Researcher: What surface does this minibinder cover on its target, an ArsR family transcriptional regulator?

The target sequence: MIVVPDKTMKLKYSIIGAGSRILKELDTPQTVSSLWEKVRHSDEVGTFDKYVLILDFLYALGLIEFKEGLLKKVNKNDKEGQMR

The starting binder: NFDEEEKKEEKEIKKFIKLLRKFLKGEISKDEKKEFINDLIEFFEEVDPDGKDREILNELKEKAENDELDKEYVKEFLKYVFFKYAQ

Modeller: A mostly helical patch, with the target's hydrophobic I15, I16, L53, F57 and L61 bordered by its charged K12, D49, K50 and D56. The binder meets it with helices 1, 2 and 4. Every structure and outcome here is computed, and none is measured.

Researcher: Take the binder mutations E10H, F82K and A86T. E10 hydrogen-bonds to target T47 near the like-charged D49, F82 lies against target I16, G19, S20, L23, L58 and L63, and A86 grazes S20.

Modeller: The design ranks worse than the start. H10 meets target D49, K50 and L53, and T86 rests on S20, but K82 keeps only L23 and L63. A charge probably suits that hydrophobic site poorly, though its effect isn't isolated.

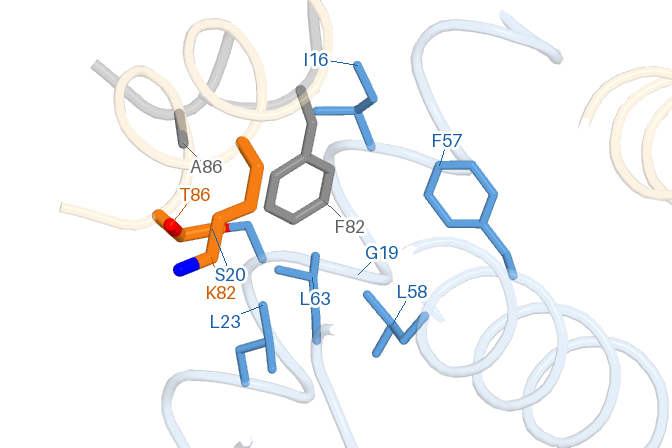
F82K and A86T near target I16, S20, L23 and L63, with old side chains gray, new ones orange and target residues blue. These views use one predicted model apiece and draw its polar contacts as dashes; the text counts only contacts that most of the models share.

Researcher: What about K14R, E76D and F82V? K14 leans on target L53, E76 has no steady partner, and F82 occupies that same site.

Modeller: Predicted affinity is higher, making this the best design so far. R14 stays on L53, D76 forms a salt bridge with target K79, and V82 touches F57. Binder D39 also pairs with target K12. A smaller hydrophobic residue may let helix 4 sit better, but the mutations share the credit.

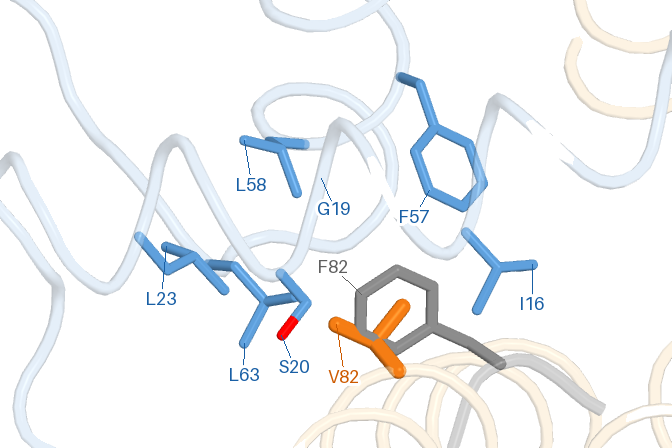
F82V among target I16, L23, F57 and L63.

Researcher: From there, L20V, E46Y and V82H? L20 and V82 both contact target F57, and E46 contacts Y13.

Modeller: That ranks worse. H82 reaches target I16, G19, F57 and L58, Y46 moves to M9, and V20 hardly reaches F57. Shortening the leucine or burying a polar ring could each be costly.

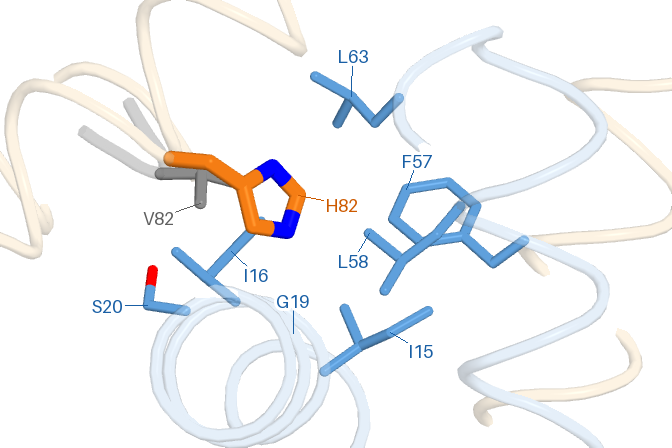
V82H beside target I16, G19, F57 and L58.

Researcher: And R21Q, V81I and A86G? R21 has a salt bridge with target D56, V81 touches I16, and A86 skims S20.

Modeller: Predicted affinity is about unchanged, so these aren't kept. The pose shifts, Q21 only brushes D56, I81 stays on I16, and the backbone of G86 hydrogen-bonds to S20. The salt bridge may be dispensable, or its loss may be offset.

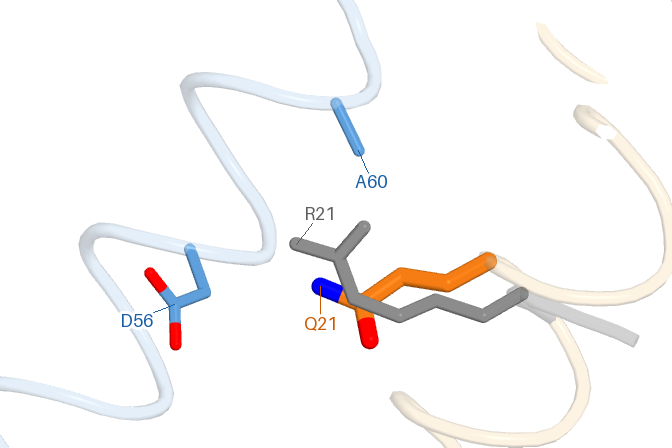
R21Q near target D56 and A60.

Researcher: How about E42Y, E72K and K75S? E42 rests on target Y13, E72 lacks a steady contact, and K75 grazes A60 and L61.

Modeller: Predicted affinity is lower. Y42 hydrogen-bonds to target T8, K72 finds no partner, and S75 just brushes L61. The binder shifts and its F43 leaves target Y13, so looser packing around that ring may be responsible.

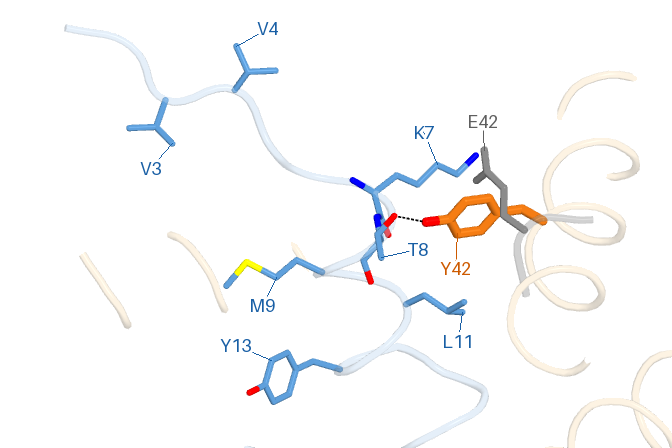
E42Y near target T8, M9 and Y13.

Researcher: Suppose it's N38T, E42L and Y80N. N38 has no steady contact, E42 is on target Y13, and Y80 lies against target M83 and R84.

Modeller: This ranks worse than the best design so far. None of the new side chains holds a contact, and in the shifted pose binder I17 and F43 both lose target I15. That lost hydrophobic packing is a plausible cause.

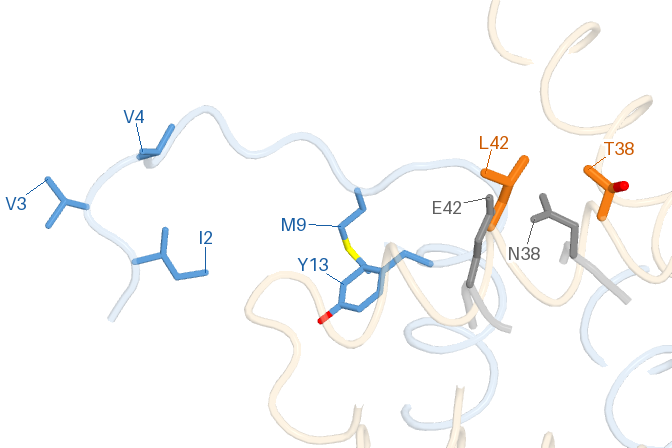
E42L and N38T with target V4, M9 and Y13.

Researcher: What do E12F, R14K and F77Y do? E12 skims target K12, R14 is on L53, and F77 touches target M83.

Modeller: They lower the predicted affinity. K14 keeps L53, but F12 and Y77 have no steady partners. The pose moves, separating binder F16 from target F57 and binder I17 from I15, which probably weakens the hydrophobic centre.

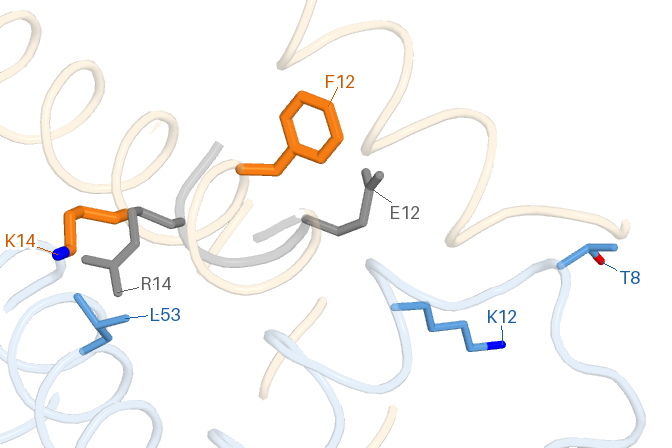
E12F and R14K with target T8, K12 and L53.

Researcher: And E12R, E72S and K75R? E12 grazes target K12, E72 has no partner, and K75 brushes A60 and L61.

Modeller: The ranking is worse. R75 settles on L61, while R12 and S72 hold nothing steadily. As the binder shifts, its E9 loses packing on target L11 and K50 and its hydrogen bond to S14. Arginine may be unwelcome near the positive target K12.

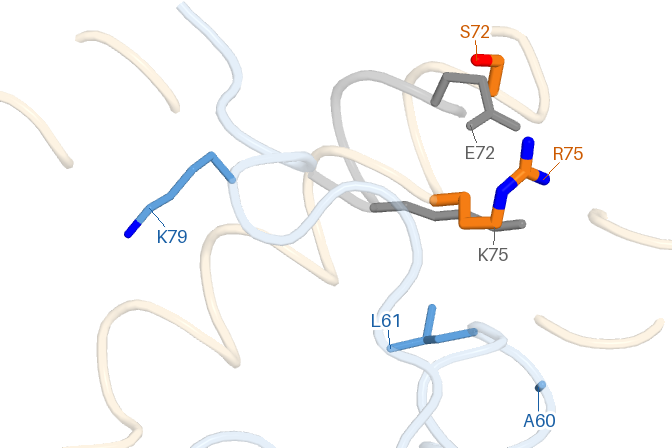
K75R and E72S near target A60, L61 and K79.

Researcher: Consider E10L, K52E and K79R. E10 hydrogen-bonds to target T47 and sits by D49 and K50, K52 is in a loop with no target contact, and binder K79 touches L63.

Modeller: This ranks better and becomes the best design so far. L10 rests against target D49 and K50, R79 contacts L61 and L63 and hydrogen-bonds to the backbone of L61, and E52 stays clear. Removing an acid beside D49 and adding that bond could both help.

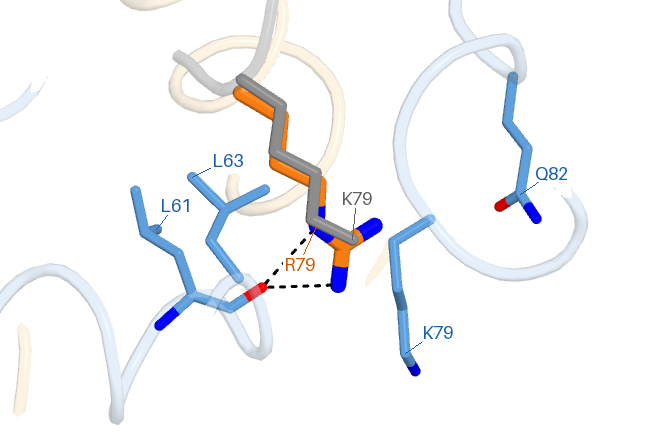
K79R beside target L61 and L63.

Researcher: Building on that, E9Q, E46D and L78I? E9 touches target L11, hydrogen-bonds to S14 and has a salt bridge with K50. E46 lies on M9 and Y13, and L78 on L61.

Modeller: Predicted affinity comes out lower. Q9 only grazes S14 and K50, and D46 only K7, although I78 reaches both F57 and L61. Binder F16 loses target F57, and binder D39 its pairing with K12. The losses are too widespread to blame one mutation.

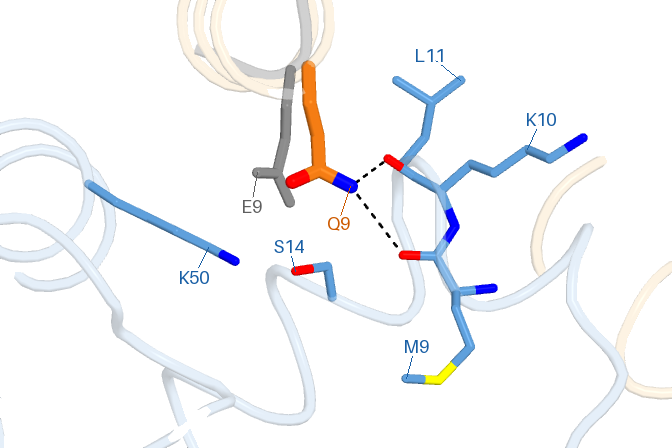
E9Q near target L11, S14 and K50.

Researcher: What of E6F, F43Y and V82T? E6 touches target T47, and F43 covers Y13, I15 and I16. V82 contacts F57, with a backbone hydrogen bond to S20.

Modeller: The design ranks worse. F6 keeps T47, and T82 keeps the S20 bond while trading F57 for G19 and L63. The pose shifts and Y43 has no steady contact, perhaps because its hydroxyl is hard to bury against the target's isoleucines.

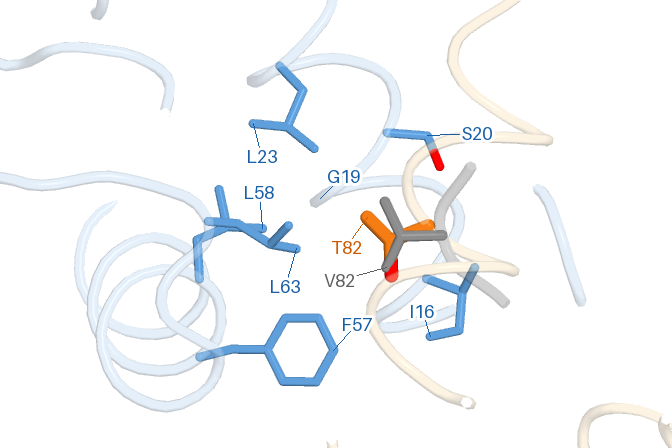
V82T among target G19, S20, F57 and L63.

Researcher: And E9G, I13M and V82L? E9 engages target L11, S14 and K50, I13 lies on I15, K50 and L53, and V82 meets F57 and S20.

Modeller: The ranking is essentially level, and they aren't carried forward. G9 gives up the polar bonds, M13 trades L53 for K12, and L82 adds I16 and G19. Extra packing may offset the loss, or E9 may matter less than its bonds suggest.

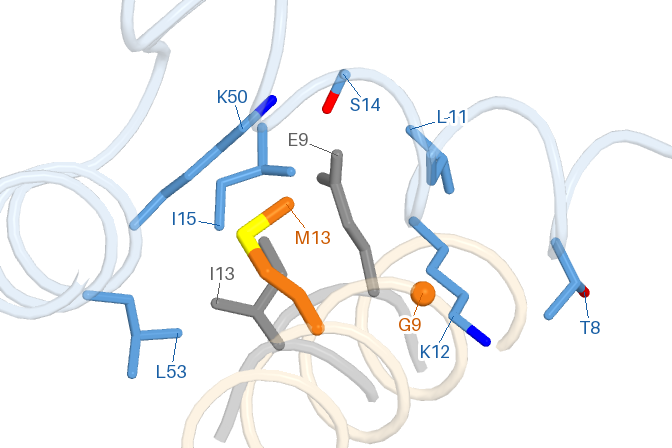
I13M and E9G near target K12, S14, I15 and K50.

Researcher: What if L10E, D76E and V82F restore the starting residues? L10 is on target D49 and K50, D76 skims target Q82 and M83, and V82 meets F57 and S20.

Modeller: Predicted affinity is lower. E10 regains T47 but sits by the like-charged D49 again, E76 has no partner, and F82 recovers its broad contacts without F57. At least one of the undone mutations evidently helps, and touching more residues needn't mean fitting better.

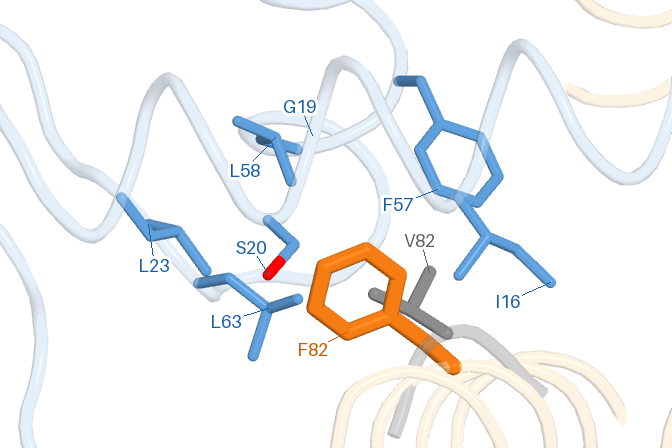
V82F among target I16, L23, F57 and L58.

Researcher: How do Y80F, V82L and Y85H fare? Y80 touches target M83, V82 meets F57 and S20, and Y85 lies on I16, G17 and S20.

Modeller: Predicted affinity is higher, so this is now the best design so far. F80 has no steady contact, L82 covers target I16, G19 and F57, and H85 keeps I16 and G17 while hydrogen-bonding to Y13. That bond and the leucine's fit are plausible contributors, though neither is isolated.

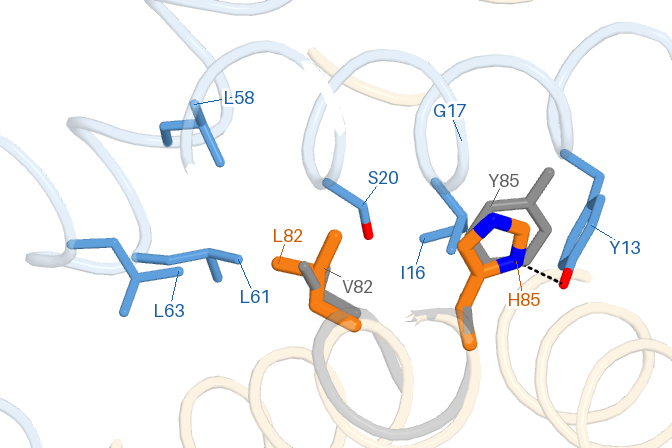
V82L and Y85H near target Y13, I16 and G17.

Researcher: On that design, F16Y, L24A and F83Y? F16 touches target K12 and F57, L24 touches A60, and F83 has no steady partner.

Modeller: It ranks far worse. Y16 keeps only F57, A24 loses A60, and Y83 finds L23. Binder I17 also loses target I15 and L53, and binder R79 its bond to L61. An added hydroxyl and a shortened side chain may together unseat helix 1.

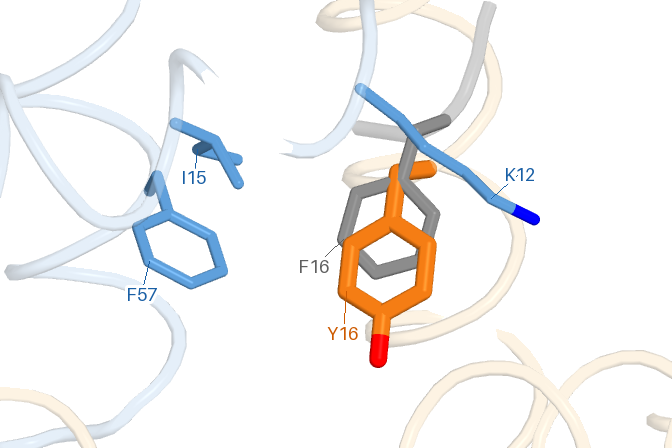
F16Y beside target K12, I15 and F57.

Researcher: What about E35Q, D76N and F83R? E35 has a salt bridge with target K12, D76 touches target M83, and binder F83 has no steady contact.

Modeller: Predicted affinity is lower with these. None of the new residues engages the target, although binder E42 now pairs with K12. Removing acids and adding arginine makes the binder more positive, which may sit badly with the target's lysines.

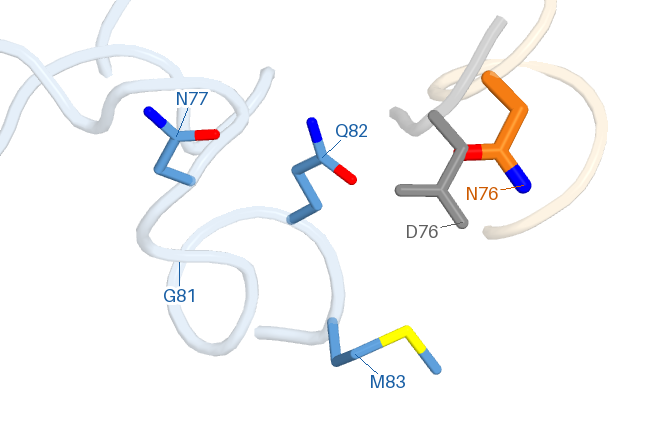
D76N near target Q82 and M83.

Researcher: And E6S, R21Q and F43W? E6 grazes target T47, R21 pairs with D56, and F43 covers K12, Y13, I15 and I16.

Modeller: Predicted affinity is far lower. S6 has no partner, Q21 only skims D56, and W43 trades Y13 for F57. Binder I17 loses target I15, and binder E46 loses Y13. Since R21Q also appears in a design that ranks level, tryptophan's bulk is the likelier cause, though that is an inference.

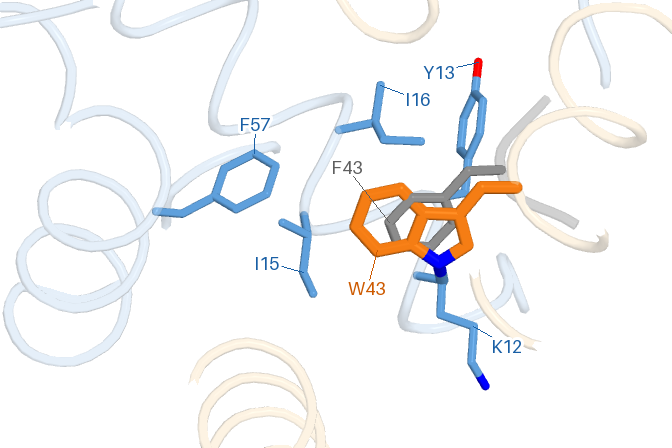
F43W among target K12, Y13, I15, I16 and F57.

Researcher: Which design is best overall?

Modeller: The one carrying E10L, K14R, K52E, E76D, K79R, Y80F, F82L and Y85H. It ranks far better than the start, and its interface is predicted with confidence.

Its sequence: NFDEEEKKELKEIRKFIKLLRKFLKGEISKDEKKEFINDLIEFFEEVDPDGEDREILNELKEKAENDELDKEYVKDFLRFVLFKHAQ

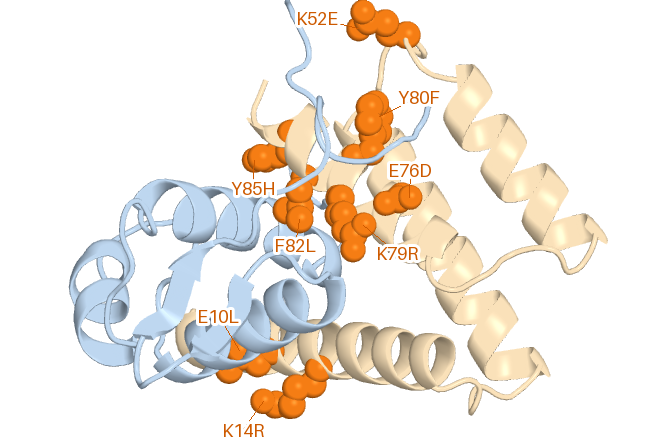
The final complex, with the target pale blue, the binder pale orange and side chains that differ from the start as orange spheres.

Researcher: So what does this target want from a binder?

Modeller: The predictions favor a closely fitted hydrophobic centre. Binder I13, F16, I17 and L20 cover target I15, L53 and F57, while binder F43 covers Y13, I15 and I16, and L24 and L78 reach A60 and L61. Position 82 seems to suit valine or leucine, near target F57.

Around that centre, they favor an uncharged residue at binder position 10 beside target D49, and acids such as binder E35 and D39 facing K12. Binder R79 and H85 supply hydrogen bonds to the L61 backbone and Y13. The salt bridges from binder E9 and R21 can be lost in designs that rank level, so they look less essential.

The predictions disfavor designs with polar or charged side chains at binder position 82, tyrosine or tryptophan at 43, tyrosine at 16, or shorter residues at 20 and 24. Because the mutations come in groups, each preference remains tentative.